Side-chain variants of a minibinder against a Turicibacter DUF5348 protein

An aspartate in a loop, followed by a leucine and a glycine, marks the binding site on the target, a DUF5348 domain-containing protein from Turicibacter. The binder is a helical miniprotein of 66 residues. All structures and binding effects described here are computed, and none is measured.

Target sequence: MATHNMYVQIIFDEKTKKFNCYADLGEVLTTLNDGDVFTISQQDTTNVLGTIKYSEDCKPYGYYFVSNDGQLTIELNDGMYGFIERQREDEND

Starting binder sequence: SRLEREMRAERRARVEELGLSQKERFAITKRAKKAANGSGPDAEYVFLMKSLEYLEEKRREIERRQ

In the starting model, that aspartate, target D24, meets Q22, R25, F26 and T29 of binder helix 2, which also crosses the neighboring target strands. Helix 1 rests against target L25, and helix 3 reaches target G26. Each step mutates the best design so far and is compared with it.

Step 1. F47->N replaces a helix 3 ring that lies against target G26. When it is modeled, the complex is destabilized, and F47 stays. The variant cannot be placed reliably on the target. A small polar amide probably covers the glycine backbone less well than a flat ring.

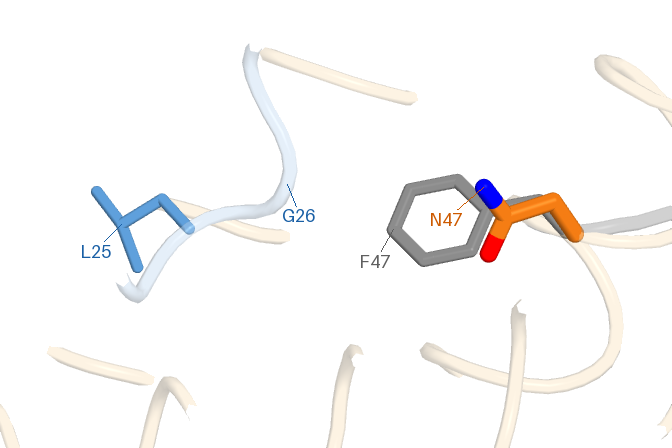
F47->N is overlaid on the earlier pose near target L25 and G26, with the old side chain gray, the new one orange and target residues blue. Dashes in these pictures mark polar contacts in a single prediction; a bond that most other predictions lack is treated as absent in the text.

Step 2. R25->F changes the helix 2 arginine that forms a salt bridge with target D24. With it introduced, predicted affinity falls, and the mutation is dropped. The new contacts are uncertain, but phenylalanine cannot pair with a carboxylate, which may explain the loss.

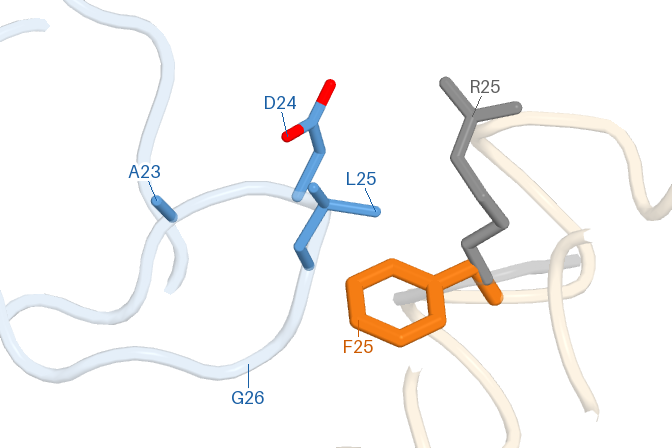
R25->F is shown with target A23, D24, L25 and G26.

Step 3. R11->I alters a helix 1 residue that touches target L25 and hydrogen-bonds to its backbone. The mutation gives a compromised predicted affinity and is set aside. No dependable pose emerges. Isoleucine could suit a leucine neighbor, but its side chain has no donor for the hydrogen bond.

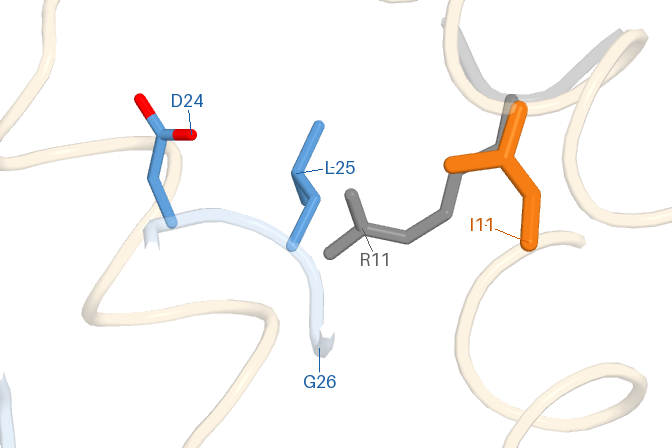
R11->I is shown with target D24, L25 and G26.

Step 4. R11->F puts an aromatic ring in place of the same arginine beside target L25. In the model it appears to impair binding, so R11 remains. The binder's placement is again unclear, but a larger nonpolar surface seems no substitute for the backbone hydrogen bond.

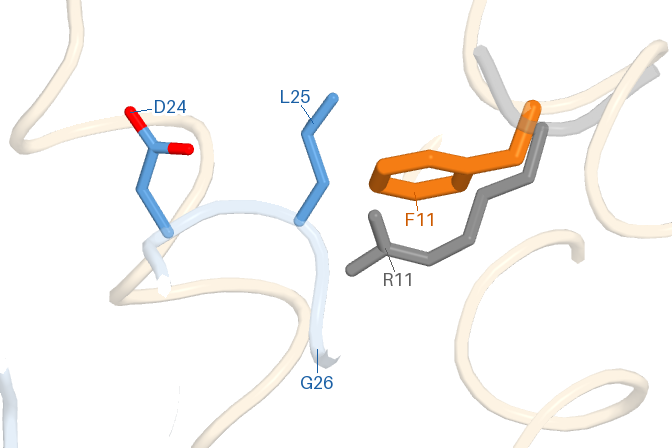
R11->F is overlaid on the earlier pose near target D24, L25 and G26.

Step 5. Q22->G and T29->F come together in helix 2. Q22 touches target Y7 and hydrogen-bonds to target D24, whose backbone also bonds to binder T29. When the pair is modeled, the complex is less stable, and neither is kept. The geometry is unresolved. Both side-chain hydrogen bonds are forfeited, glycine may loosen the helix and phenylalanine may crowd the target loop, but these effects cannot be separated.

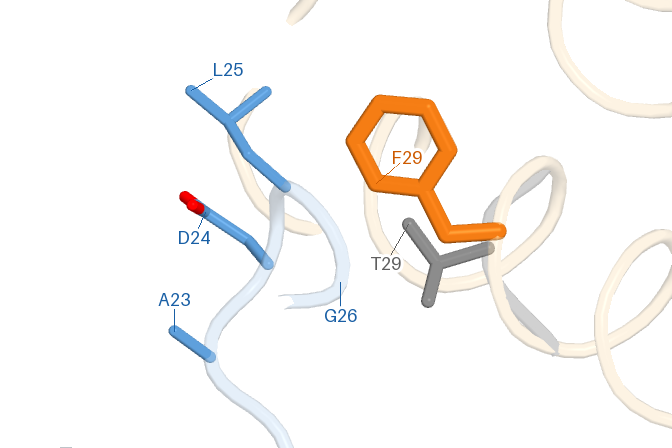
T29->F is overlaid on the earlier pose near target A23, D24, L25 and G26.

Step 6. R11->S exchanges the arginine at the target L25 backbone for a small polar residue. With serine in place, computed affinity drops, and R11 is retained. No trustworthy structure results. Serine is probably too short, and the substitutions here together suggest a need for both reach and a hydrogen-bond donor.

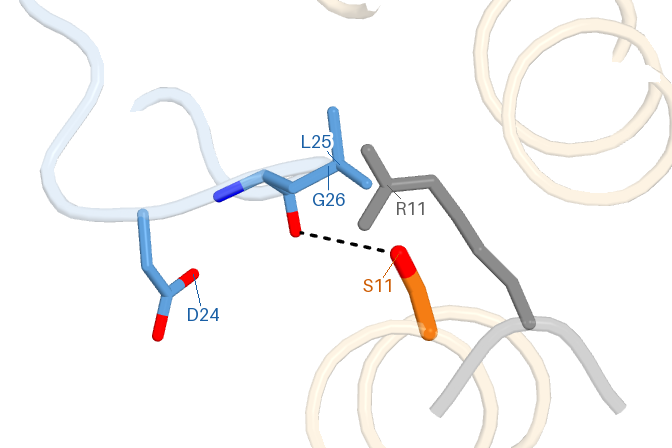
R11->S is shown with target D24, L25 and G26.

Step 7. R25->K and F26->L change the salt-bridge partner of target D24 and the adjacent ring, which spreads over target Y7, V8, Q9, A23, D24 and Y81. The pair gives a weaker predicted affinity and is discarded. The contacts cannot be assigned. Although charge and hydrophobicity are preserved, the shape of the guanidinium group, the ring or both may matter.

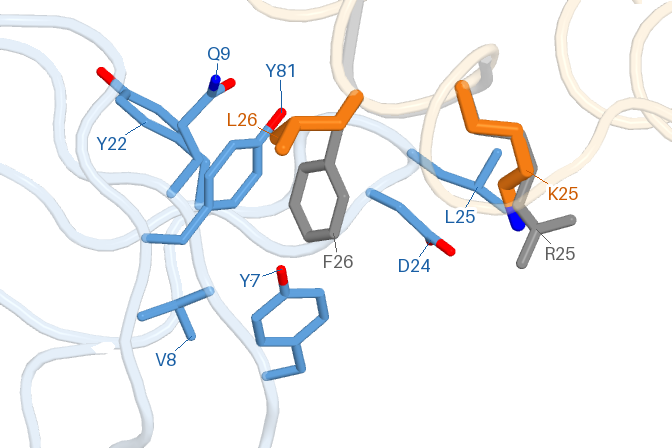
R25->K and F26->L are overlaid on the earlier pose near target Y7, Q9, D24 and Y81.

Step 8. K33->M changes a helix 2 lysine that lies along target I11 and Y22 and hydrogen-bonds to the target G26 backbone. Modeled binding appears to suffer, and the mutation is not kept. The pose is uncertain. Methionine may give up the hydrogen bond while remaining too flexible to compensate through packing.

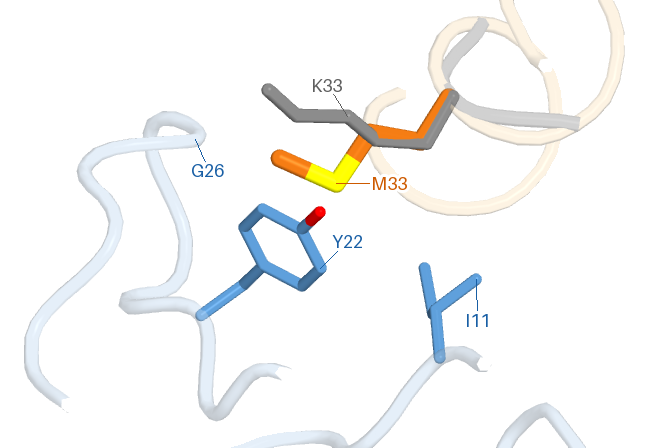
K33->M is overlaid on the earlier pose near target I11, Y22 and G26.

Step 9. T29->V and K30->Y replace, in helix 2, the threonine bonded to the target D24 backbone and a lysine lying over target Q9, I11 and G79. When they are modeled, the complex is greatly stabilized, and both are carried forward. V29 nestles against target D24, L25 and G26, while Y30 keeps the lysine's partners and adds target D78. Closer packing is the likely gain, though this step does not apportion the credit.

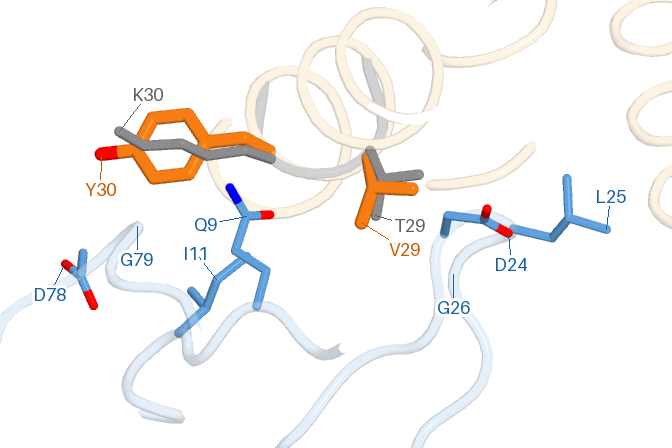
T29->V and K30->Y are shown with target Q9, I11, D24, L25, G26, D78 and G79.

Step 10. F26->Y adds a hydroxyl to the ring seated among target Y7, Q9, A23 and Y81, and V29->A trims the valine on the target D24 loop. With both introduced, predicted affinity falls sharply, and neither is adopted. No reliable arrangement is found. The hydroxyl may fit poorly, alanine may leave a gap, or both.

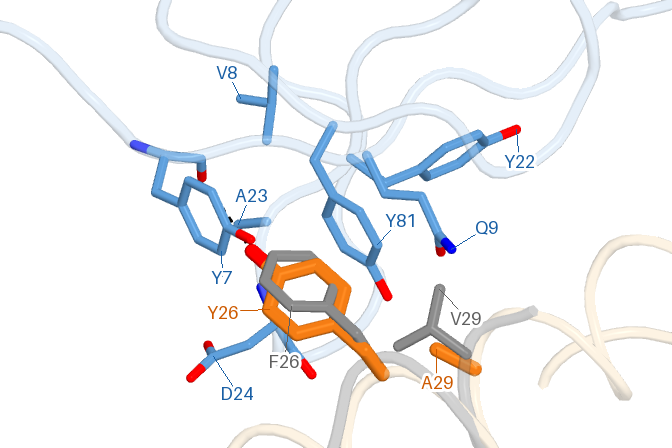
F26->Y and V29->A are shown with target Y7, Q9, Y22, A23, D24 and Y81.

Step 11. K33->V replaces the lysine that contacts target I11, Y22 and the G26 backbone. It gives a much improved predicted affinity and joins the best design so far. V33 still meets I11 and Y22, without the hydrogen bond, and binder V29 shifts from target L25 toward Y22. A compact branched residue may fit this nonpolar patch better than flexible lysine or methionine, although methionine was tested before positions 29 and 30 changed.

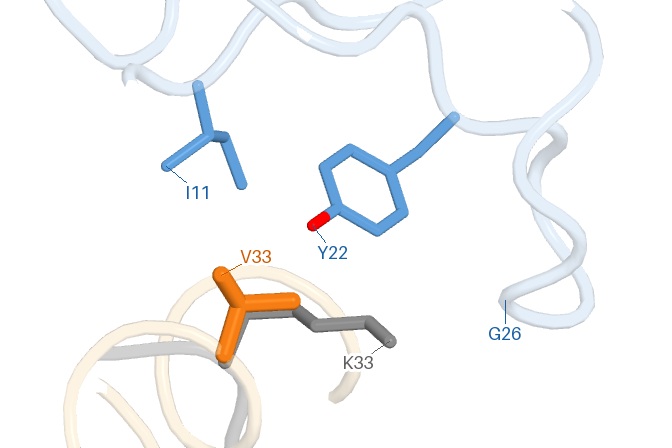
K33->V is shown with target I11, Y22 and G26.

Step 12. R25->N puts a neutral amide in place of the arginine paired with target D24. It appears to weaken modeled binding, and R25 stays. N25 still touches D24 but forms no salt bridge, which suggests that the charge pairing contributes beyond simple contact.

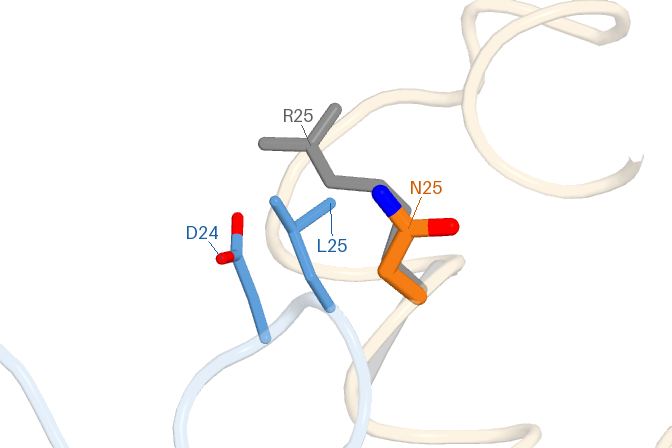
R25->N is shown with target D24 and L25.

Step 13. Y30->W enlarges the ring covering target Q9, I11, D78 and G79. When it is modeled, the complex is strongly destabilized, so Y30 is retained. W30 touches the same residues, so the contacts do not explain the result.

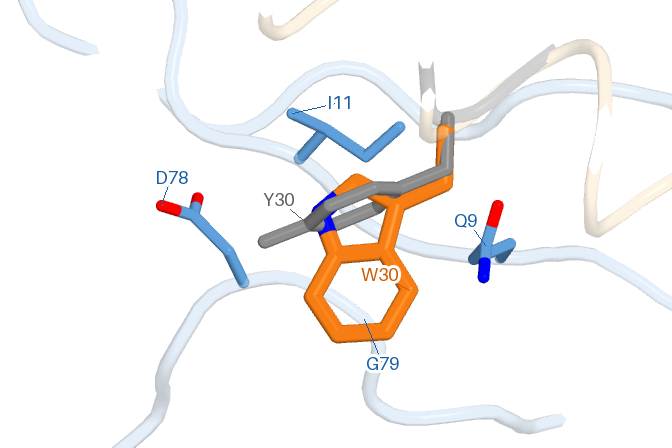
Y30->W is shown with target Q9, I11, D78 and G79.

Step 14. V29->T restores the starting residue where valine now meets target Y22 and G26. With threonine back, expected affinity declines, and V29 remains. T29 keeps only the Y22 contact, and binder Y30 loses touch with target Q9. Because the two side chains are similar in shape, this suggests that valine's nonpolar character helps in its own right.

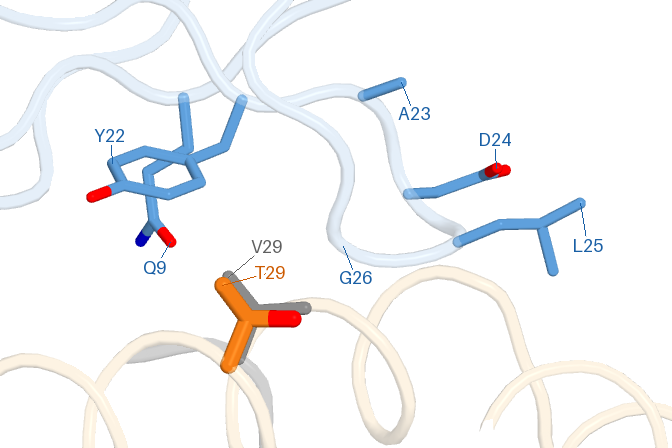
V29->T is shown with target Q9, Y22, D24, L25 and G26.

Step 15. V15->R and V33->I change a helix 1 valine against target L25 and the helix 2 valine against target I11 and Y22. Together they give a severely compromised predicted affinity, and both are dropped. R15 keeps the L25 contact and gains a salt bridge and a backbone hydrogen bond with target D24, while I33 retains valine's partners. However, binder V29 parts from target Y22, and binder F47 from target G26. Either larger residue might unseat the binder enough to outweigh the new bonds.

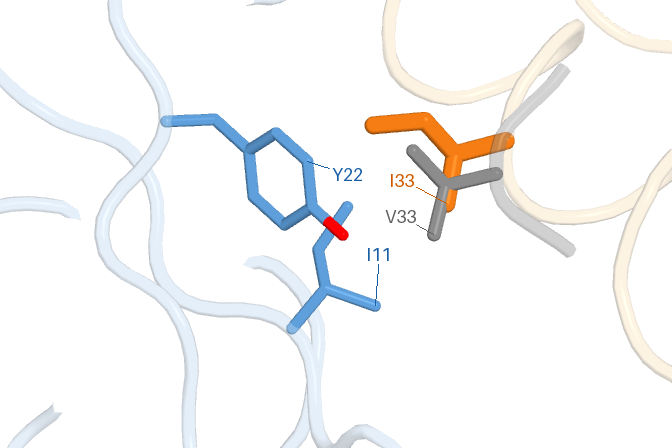
V33->I is shown with target I11 and Y22.

Step 16. P41->G changes a binder loop proline that only grazes target K15. In the model it appears to enhance binding, and it is carried forward. G41 is just as marginal to the interface, so contacts offer no explanation. A more flexible loop may let the helices settle better.

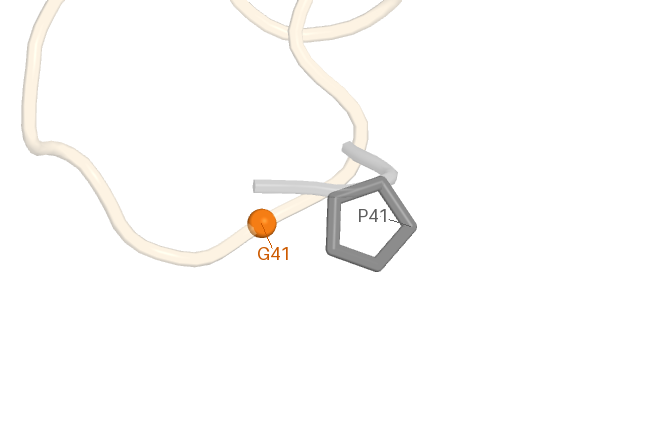
P41->G is shown with the earlier binder overlaid on the new pose and no target residue near enough to draw.

Step 17. Q22->D replaces the glutamine that leans on target Y7 and hydrogen-bonds to target D24. When it is modeled, the complex is far less stable, and Q22 stays. D22 brings a negative charge close to D24, making repulsion the likely cause. Binder K34 gains contact with target D78, but a salt bridge from binder R12 to target E27 is lost.

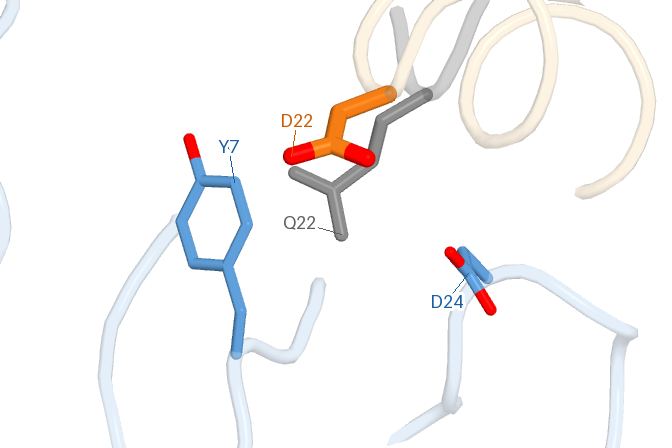
Q22->D is shown with target Y7 and D24.

Step 18. F26->L, now alone, replaces the ring that contacts target Y7, V8, Q9, A23, D24 and Y81. With leucine introduced, predicted affinity drops steeply, and F26 is kept. L26 no longer reaches target V8 or Q9, and binder R12 loses its salt bridge to target E27. Leucine seems too small to span this surface.

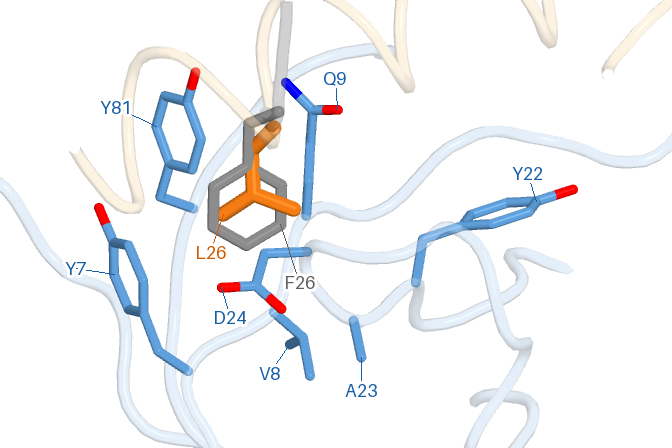
F26->L is shown with target Y7, V8, Q9, A23, D24 and Y81.

The best design overall carries T29->V, K30->Y, K33->V and P41->G, and is predicted to bind far better than the start, with a confidently modeled interface.

Final binder sequence: SRLEREMRAERRARVEELGLSQKERFAIVYRAVKAANGSGGDAEYVFLMKSLEYLEEKRREIERRQ

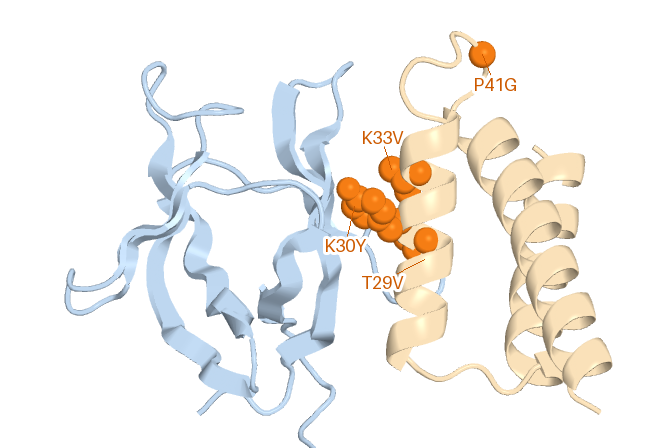
The final complex is shown with the target pale blue, the binder pale orange and the side chains that differ from the start as orange spheres.

The predictions favor a binder whose helix 2 combines polar partners for target D24 with closely fitted packing. That means a neutral hydrogen-bonding glutamine at binder position 22, arginine at 25, phenylalanine at 26 to span the strands, tyrosine at 30, and compact nonpolar valines at 29 and 33. Around this core, binder R11 reaches the target L25 backbone, V15 touches that leucine, and F47 covers target G26. Binder R12 and K34 pair with target E27 and D78, though neither position is varied, and glycine is preferred to proline at loop position 41.

The predictions disfavor a negative charge beside target D24, loss of the binder arginines at 11 or 25, leucine at 26, tryptophan at 30, and polar replacements at 29 or 47. They also caution against adding polar bonds at the expense of existing packing.